# Tracing edits to a minibinder against a Roadblock/LC7 domain protein

The target was a Roadblock/LC7 domain-containing protein from *Nannocystis*.

Target sequence: MTHERRQDRSENPWTAGDLYLRAVAQRTGLEHLTLATREGLYLSGTGDKELANRVAAVAPLYVEEPAALRAGLIEELTDGQPMQVWRVTVRNRPFYLIGFGALTDMSEEVQHAFDRIFARPAPRTSN

Starting binder sequence: DERILRDLLRGFIEQLKENGKTDFEGPEVQKAIKKKYEILKSVLAEIPSDEDFVKLFYKVLKEQ

Predicted starting complex, target first:
Amino acid sequence: MTHERRQDRSENPWTAGDLYLRAVAQRTGLEHLTLATREGLYLSGTGDKELANRVAAVAPLYVEEPAALRAGLIEELTDGQPMQVWRVTVRNRPFYLIGFGALTDMSEEVQHAFDRIFARPAPRTSN
Amino acid sequence: DERILRDLLRGFIEQLKENGKTDFEGPEVQKAIKKKYEILKSVLAEIPSDEDFVKLFYKVLKEQ
């Protein structure tokens, strides 16, 4: 049992993404950052996981079909703060990044953070 | 409506397959379906019963 055959399953960049999302949250002032697939699957987040799973499911509906959401849901989830949803791209795949709070111009910082996560796979060298 | 649920279920099924969870009648997938239902129930304005959601899951699975 020297090492795993597939290093990207549960220990992939999505598992480590929490640290990057905390750094983004600290720099932008946004709260409860959640990274989700376009299908609404939670990948990483800075907040409570039960809340983050709901926020992830909301993202595609919020963008494409907001009438399908329960009335008042967004206000309930955000405790009255604005919900911000960004489409981010990592290795040419689209994802949603969701946060609560006033928007700063963070698209470049968000994109740079996720590019760094995936620009270098977990190094095999001791670097 | 059912179109929205079908789209969400297609994505959910794709994620199960990508994660190697292909024993769709097994307890692991059954638990995942129930968890997905509870999440969607908490965010959607309308959702069918637990039983009808599960039936829709297998209907969508068979269509793929």
């Amino acid at each position: 049992m020297t090492h795993e055959r597939r290093q990207d399953r549960s220990e992939n960049p999505w598992t480590a993404g929490d640290l990057y999302l905390r750094a983004v949250a600290q720099r932008t002032g946004l709260e409860h950052l959640t990274l989700a697939t376009r299908e609404g699957l939670y990948l990483s987040g800075t907040g409570d996981k039960e809340l983050a799973n709901r926020v992830a499911a909301v993202a595609p509906l919020y963008v494409e079909e907001p009438a399908a959401l329960r009335a008042g849901l967004i206000e309930e989830l955000t405790d009255g703060q604005p919900m911000q949803v960004w489409r981010v791209t990592v290795r040419n795949r689209p994802f949603y990044l969701i946060g609560f709070g006033a928007l700063t111009d963070m698209s470049e910082e968000v994109q740079h953070a996720f590019d760094r996560i995936f620009a270098r796979p977990a190094p095999r060298t001791s670097n | 409506d059912e179109r929205i649920l079908r789209d969400l279920l297609r994505g959910f099924i794709e994620q199960l397959k990508e994660n190697g969870k292909t024993d769709f009648e097994g307890p692991e997938v059954q638990k995942a379906i129930k968890k997905k239902y509870e999440i969607l129930k908490s965010v959607l304005a309308e959702i069918p019963s637990d039983e009808d959601f599960v039936k829709l899951f297998y209907k969508v699975l068979k269509e793929q």

All structures and binding outcomes described here were predicted by computation, and none was measured.

## Trial 1: K35R + S42Q

With K35R + S42Q, the binder was predicted to grip the target worse than the starting design, which was retained. Both positions lay in helix 2. Binder K35 had only grazed target N53, whereas S42 had rested against target R54, hydrogen-bonded to it, and made backbone hydrogen bonds to target R54 and R70.

The variant could not be placed reliably on the target. A longer glutamine may have disturbed the close fit around the serine, but the effects of the two edits could not be separated.

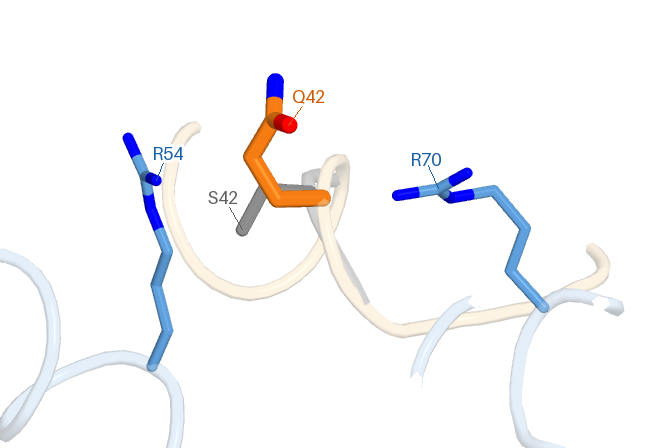
Binder edit S42Q, with the old side chain in gray, the new one in orange, and target R54 and R70 in blue. In every panel, a dashed line is a polar contact in that particular model; some don't hold up in repeat predictions, and the text doesn't count them.

## Trial 2: V43D

As a result of V43D, predicted affinity fell sharply, and the edit was dropped. At the end of helix 2, binder V43 had nestled against target R54, V58 and L73 while its backbone hydrogen-bonded to that of target R70. No dependable bound structure emerged for the variant. Aspartate probably paid heavily for giving up water beside nonpolar side chains, even with an arginine nearby.

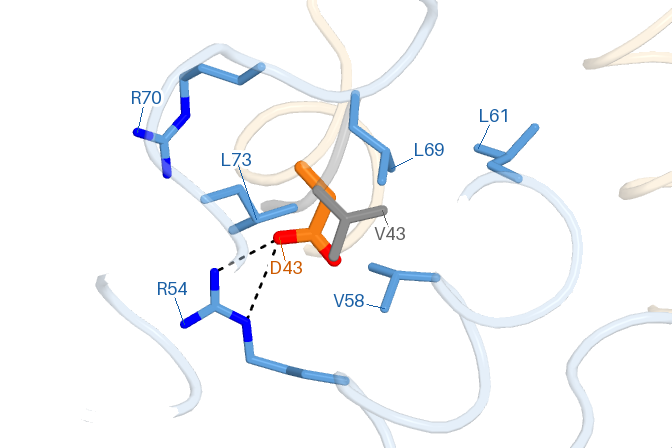
Binder edit V43D, with target R54, V58, L61, L69, R70 and L73.

## Trial 3: L8F + F12L

The L8F + F12L variant was compared with the starting design, and its predicted binding was judged better, making it the best design so far. In helix 1, binder L8 had only brushed target E39 and L61, while F8 packed against both and reached target A57 and P60. Binder F12 had lacked a stable contact, and L12 lightly touched target L41.

The broad aromatic ring plausibly covered surface that leucine had left open, although this paired change could not assign the gain to either edit.

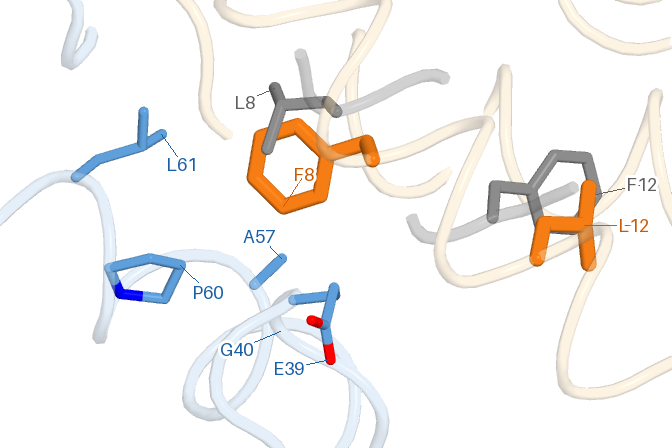
Binder edits L8F + F12L, with target E39, G40, A57, P60 and L61.

## Trial 4: G11L

G11L was flagged for a large loss of predicted affinity and was set aside. Binder G11, in helix 1, had sat just within reach of target E39 and L41. The leucine variant gave no trustworthy model of the complex. Glycine has only a hydrogen for a side chain, so its value here may have been in letting the helix lie close to the target.

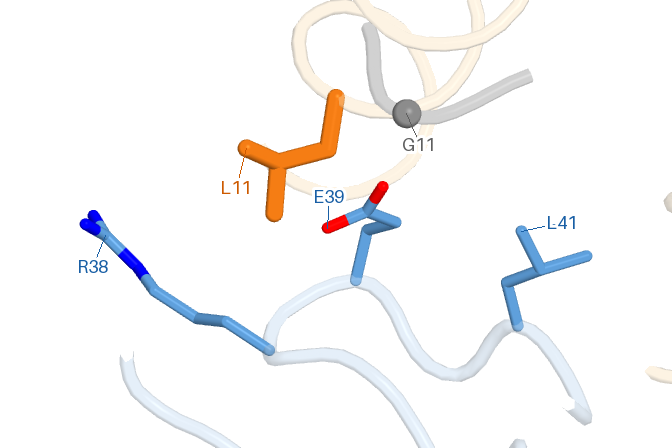
Binder edit G11L, with target R38, E39 and L41.

## Trial 5: G11N

For the G11N variant, the computed strength of binding shrank, so glycine stayed. Binder N11 pressed against target E39, but binder F8 lost its own contact with that residue. Elsewhere, binder S42 gained packing against target R54, and binder E14 no longer sat near the like charge of target E39.

Those apparent benefits did not make up the difference. Even a modest polar side chain seemed to crowd this spot and alter how helix 1 was seated.

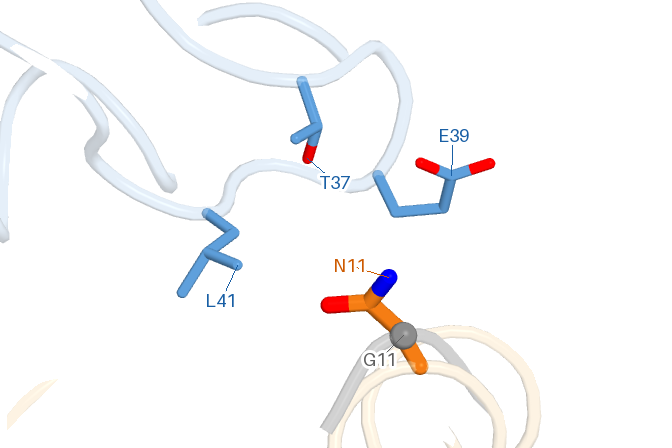
Binder edit G11N, with target T37, E39 and L41.

## Trial 6: V43W

The sequence containing V43W was predicted to bind far more loosely and was not kept. Binder V43 had fitted among target R54, V58 and L73, whereas the variant's placement was too uncertain to reveal new contacts. Tryptophan is hydrophobic but much larger than valine, which suggested that this pocket restricted size as well as charge.

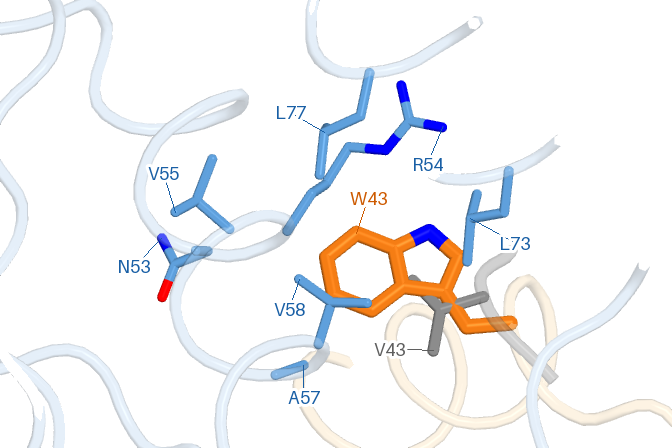
Binder edit V43W, with target residues including R54, A57, V58 and L73.

## Trial 7: F8I

With F8I, the modelled binder gripped the target worse, and phenylalanine was retained. The ring had lain against target E39, A57, P60 and L61, while isoleucine only skimmed E39. Binder A45 gained contact with target R70, and the like-charge pairing of binder E14 with target E39 disappeared, but neither compensated. Position 8 apparently needed more reach and surface than a branched aliphatic side chain offered.

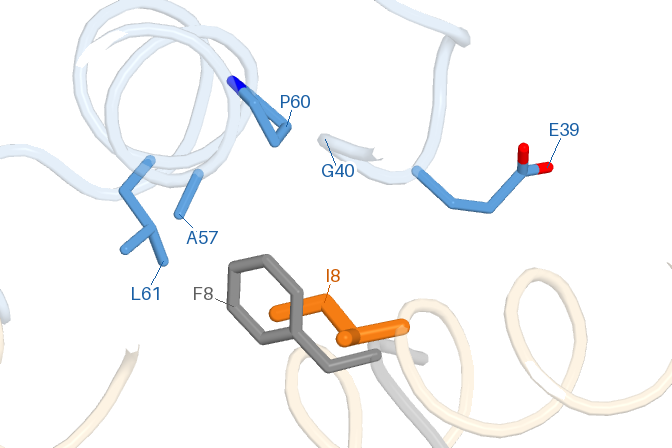
Binder edit F8I, with target E39, G40, A57, P60 and L61.

## Trial 8: N19K

After N19K, predicted affinity held about level, and the edit was not carried forward. Neither asparagine nor lysine at this helix 1 position made a lasting contact with the target, so the added positive charge probably had no partner to act on.

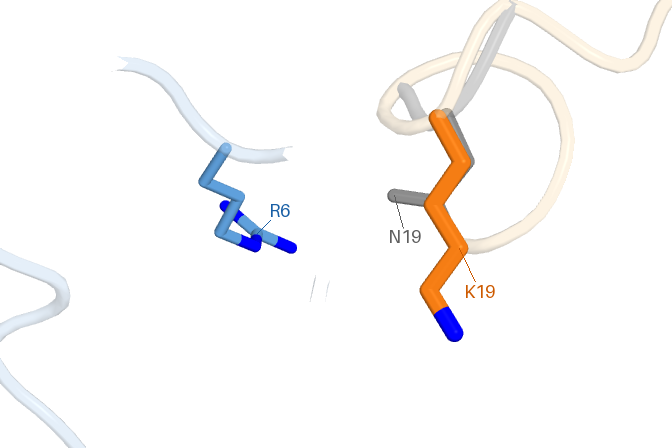
Binder edit N19K, with the target's R6.

## Trial 9: I39S

The I39S variant was weighed against the best design so far, and its predicted binding was judged far worse, so isoleucine stayed. Binder I39, in helix 2, had leaned on target N53, and the serine variant found no reliable bound arrangement. Even a polar residue such as asparagine offers surface to pack against, and serine may have been too small to cover it. Serine could also have made the helix less stable.

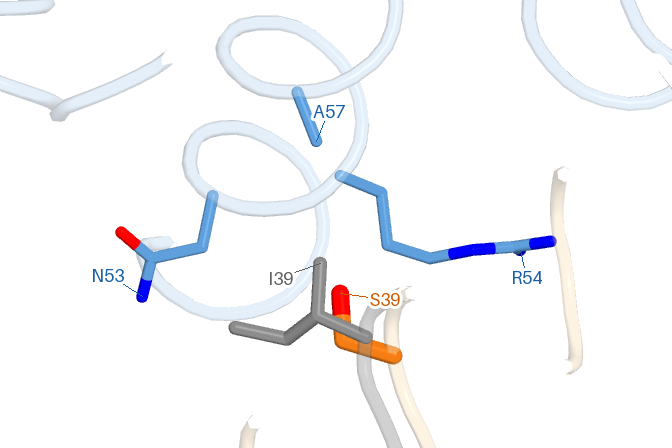
Binder edit I39S, with target N53, R54 and A57.

## Trial 10: R6K

R6K was flagged as making little difference to predicted affinity and was left out. This helix 1 position had no consistent target contact with either side chain, and the swap preserved its charge. Binder S42 gained packing against target R54, without a clear benefit.

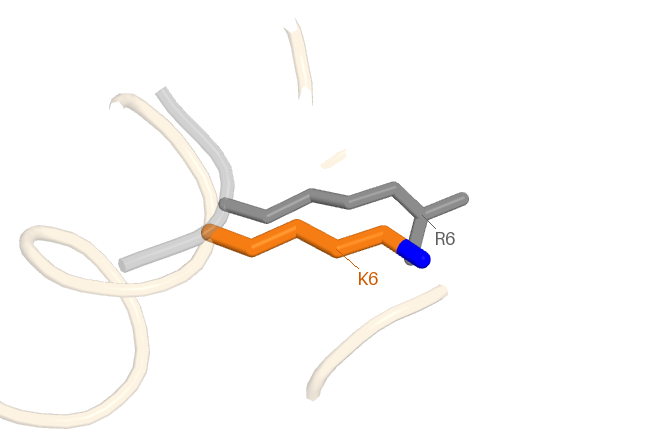
Binder edit R6K, with no target residue close enough to be drawn.

## Trial 11: K36A

For the K36A variant, the predicted strength of binding grew, and it became the best design so far. Binder K36, in helix 2, had made glancing contact with target G40 and L41, while alanine made no steady contact.

The other changes appeared in helix 1. Binder F8 traded its packing against target E39, P60 and L61 for G40 and L41, and binder Q15 gained a hydrogen bond to the backbone of target Y42. Removing the long lysine may have made room for helix 1 to settle against this target loop.

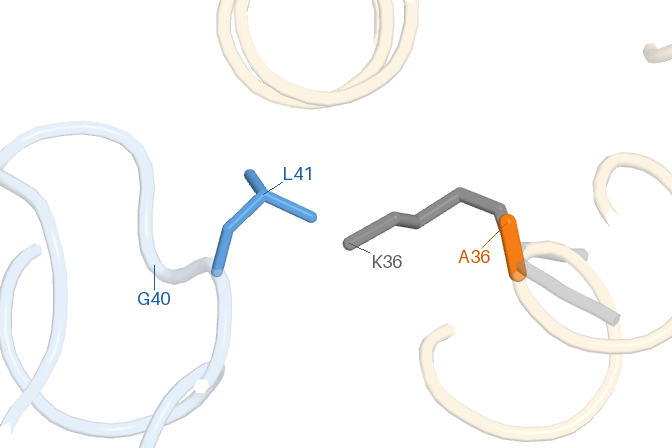
Binder edit K36A, with target G40 and L41.

## Trial 12: D7R

The sequence containing D7R was predicted to bind more tightly and became the best design so far. In helix 1, binder D7 had scarcely reached target E39. Arginine lay against E39 and formed a salt bridge with target E64. Replacing a short, negative side chain with a long, positive one likely suited this acidic patch in both reach and charge.

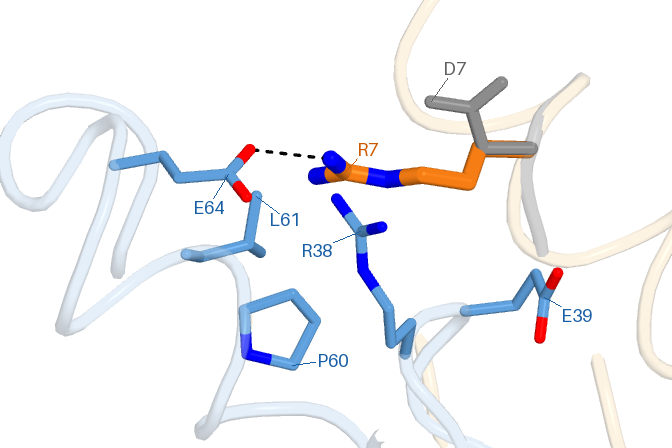
Binder edit D7R, with target R38, E39, P60, L61 and E64.

## Trial 13: F8L + L40V

With F8L + L40V, the binder was expected to grip the target far worse, and neither edit was kept. Binder F8 had covered target G40, L41 and A57, whereas leucine merely brushed target E39. In helix 2, shortening binder L40 removed a faint contact with target A57. Binder D1 also came near the like charge of target E65.

Losing the ring was a plausible cause given F8I, but L40V may have shared responsibility.

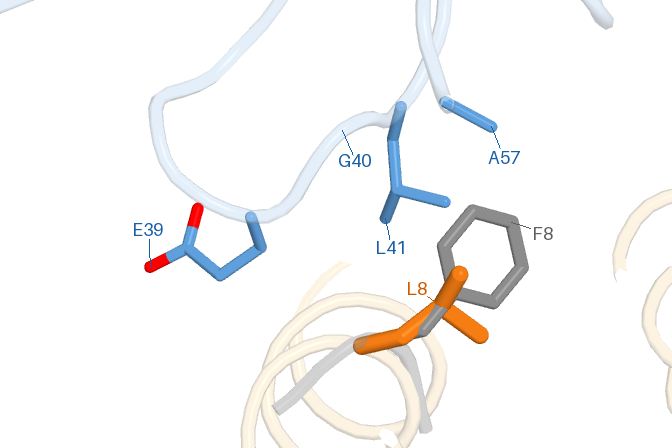
Binder edit F8L, with target E39, G40, L41 and A57.

## Trial 14: L12F + A45K

After L12F + A45K, computed affinity held roughly steady, and the pair was not adopted. Both leucine and phenylalanine at binder position 12 packed against target L41. In the loop after helix 2, binder K45 preserved the backbone-to-backbone hydrogen bond with target A68 and added a hydrogen bond to the backbone of target A67. Binder F8, however, lost contact with target A57. Both edits may have been neutral, or their effects may have cancelled.

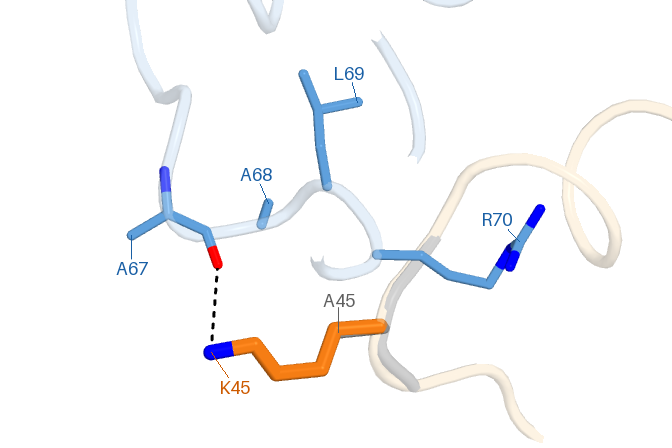
Binder edit A45K, with target A67, A68, L69 and R70.

## Trial 15: R7K

The R7K variant was compared with the best design so far, and its predicted binding was judged about equivalent, so arginine remained. Lysine reproduced both the packing against target E39 and the salt bridge with target E64. This suggested that a long, positive side chain mattered more than arginine's particular shape.

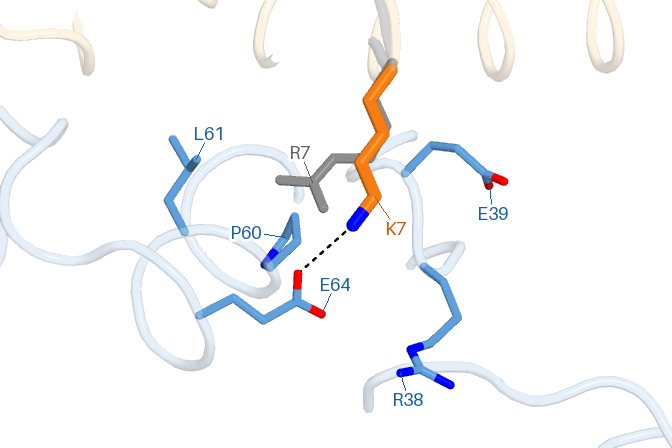
Binder edit R7K, with target R38, E39, P60, L61 and E64.

## Trial 16: G11Y + K35L

G11Y + K35L was flagged for a steep drop in predicted affinity and was discarded. Binder Y11 packed against target T37, E39 and L41, while L35 gave up the lysine's light touch on target N53. Binder F8 lost target A57, and binder Q15 lost both its packing against target L41 and its hydrogen bond to target Y42.

Tyrosine appeared to make its contacts at its neighbors' expense. That fitted the other replacements of G11, although a contribution from K35L could not be excluded.

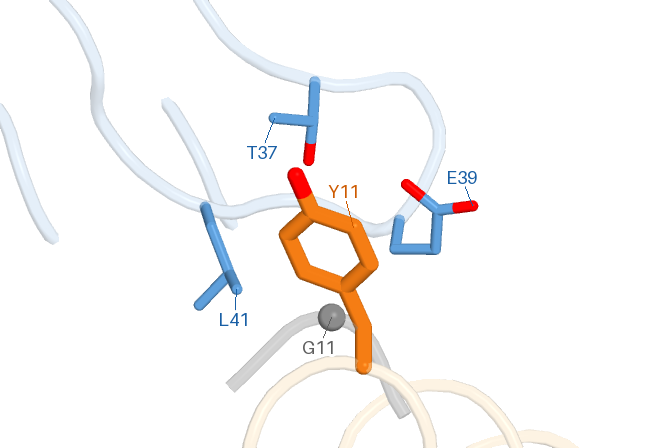
Binder edit G11Y, with target T37, E39 and L41.

## Trial 17: P27E + K59E

For the P27E + K59E variant, the modelled strength of binding stayed about the same, and the edits were not retained. Binder positions 27, in helix 2, and 59, in helix 3, made no stable target contact before or after. The added negative charge was probably too far from the interface to matter.

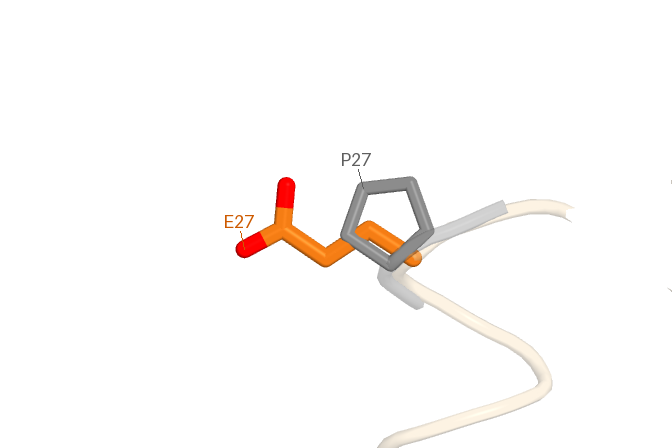
Binder edit P27E, with no target residue near enough to be shown.

## Trial 18: F8Y

The sequence containing F8Y was predicted to bind with about the same tightness, so phenylalanine stayed. Tyrosine met the same target residues, G40, L41 and A57, supporting the idea that the aromatic ring was the useful feature. Binder D1 moved near the like charge of target E65 without an evident net cost.

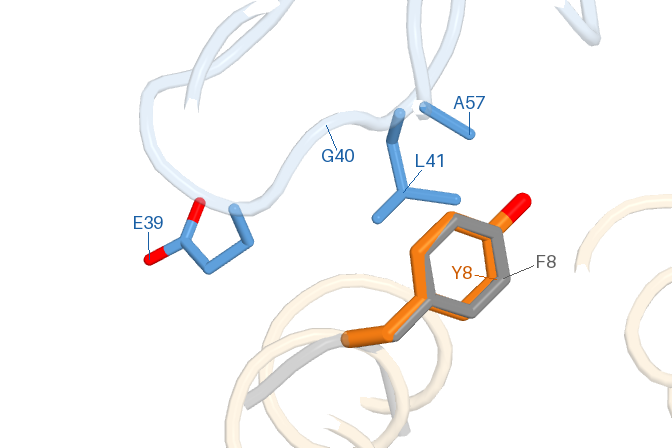
Binder edit F8Y, with target E39, G40, L41 and A57.

## Trial 19: V43M

With V43M, the binder was predicted to grip the target far worse, and valine was kept. Methionine preserved the backbone hydrogen bond with target R70 and the packing against target V58 and L73, while exchanging target R54 for A57 and L61. Nearby, binder I39 lost its packing against target N53, as did binder S42 against target R54.

The longer side chain may have levered helix 2 out of position. Together with V43D and V43W, this pointed to a pocket suited to a compact, nonpolar residue.

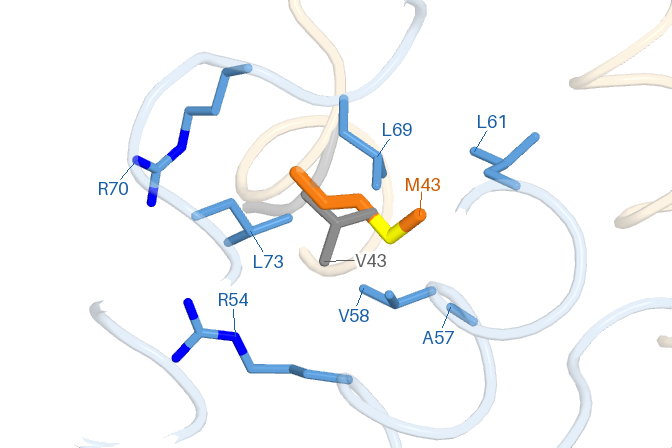
Binder edit V43M, with target R54, A57, V58, L61, L69, R70 and L73.

## The best design and what the target favored

The best design overall came from trial 12 and carried D7R + L8F + F12L + K36A. Its predicted binding was far better than that of the start, and its interface was modelled with confidence.

Final binder sequence: DERILRRFLRGLIEQLKENGKTDFEGPEVQKAIKKAYEILKSVLAEIPSDEDFVKLFYKVLKEQ

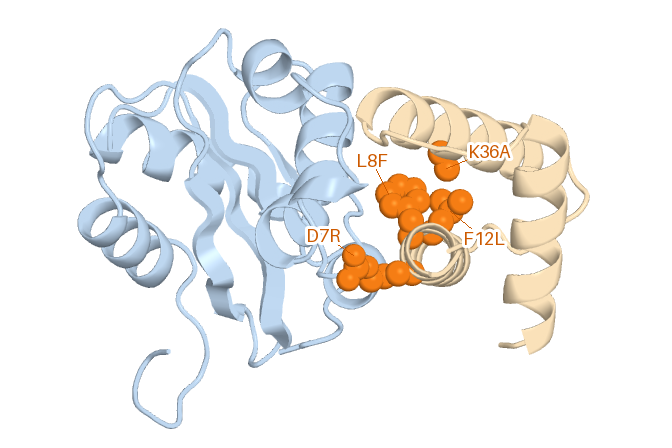
The whole final complex, with the target in pale blue, the binder in pale orange, and side chains that differ from the start as orange spheres.

On binder helix 1, the predictions favored arginine or lysine at position 7, reaching target E39 and E64, and phenylalanine or tyrosine at position 8, covering target G40, L41 and A57. Glycine was preferred at position 11, while position 12 appeared to accept leucine or phenylalanine against target L41. Binder Q15 engaged target L41 and Y42, binder R3 formed a salt bridge with target E65, and binder I4 met target L61 and E65, though none of these was varied.

On helix 2, the predictions favored valine at position 43, among target R54, V58 and L73, along with isoleucine over serine at 39 and alanine over lysine at 36. Binder S42 supplied hydrogen bonds to target R54 and R70. In the following loop, binder L44 and the backbone of A45 held target A68.

The changes to avoid, by these predictions, were adding a side chain at binder position 11, removing the ring at 8, shrinking 39 to serine, and putting negative charge or extra bulk at 43. Edits away from the interface made little difference, and added bulk fared poorly when it displaced the contacts its neighbors already made.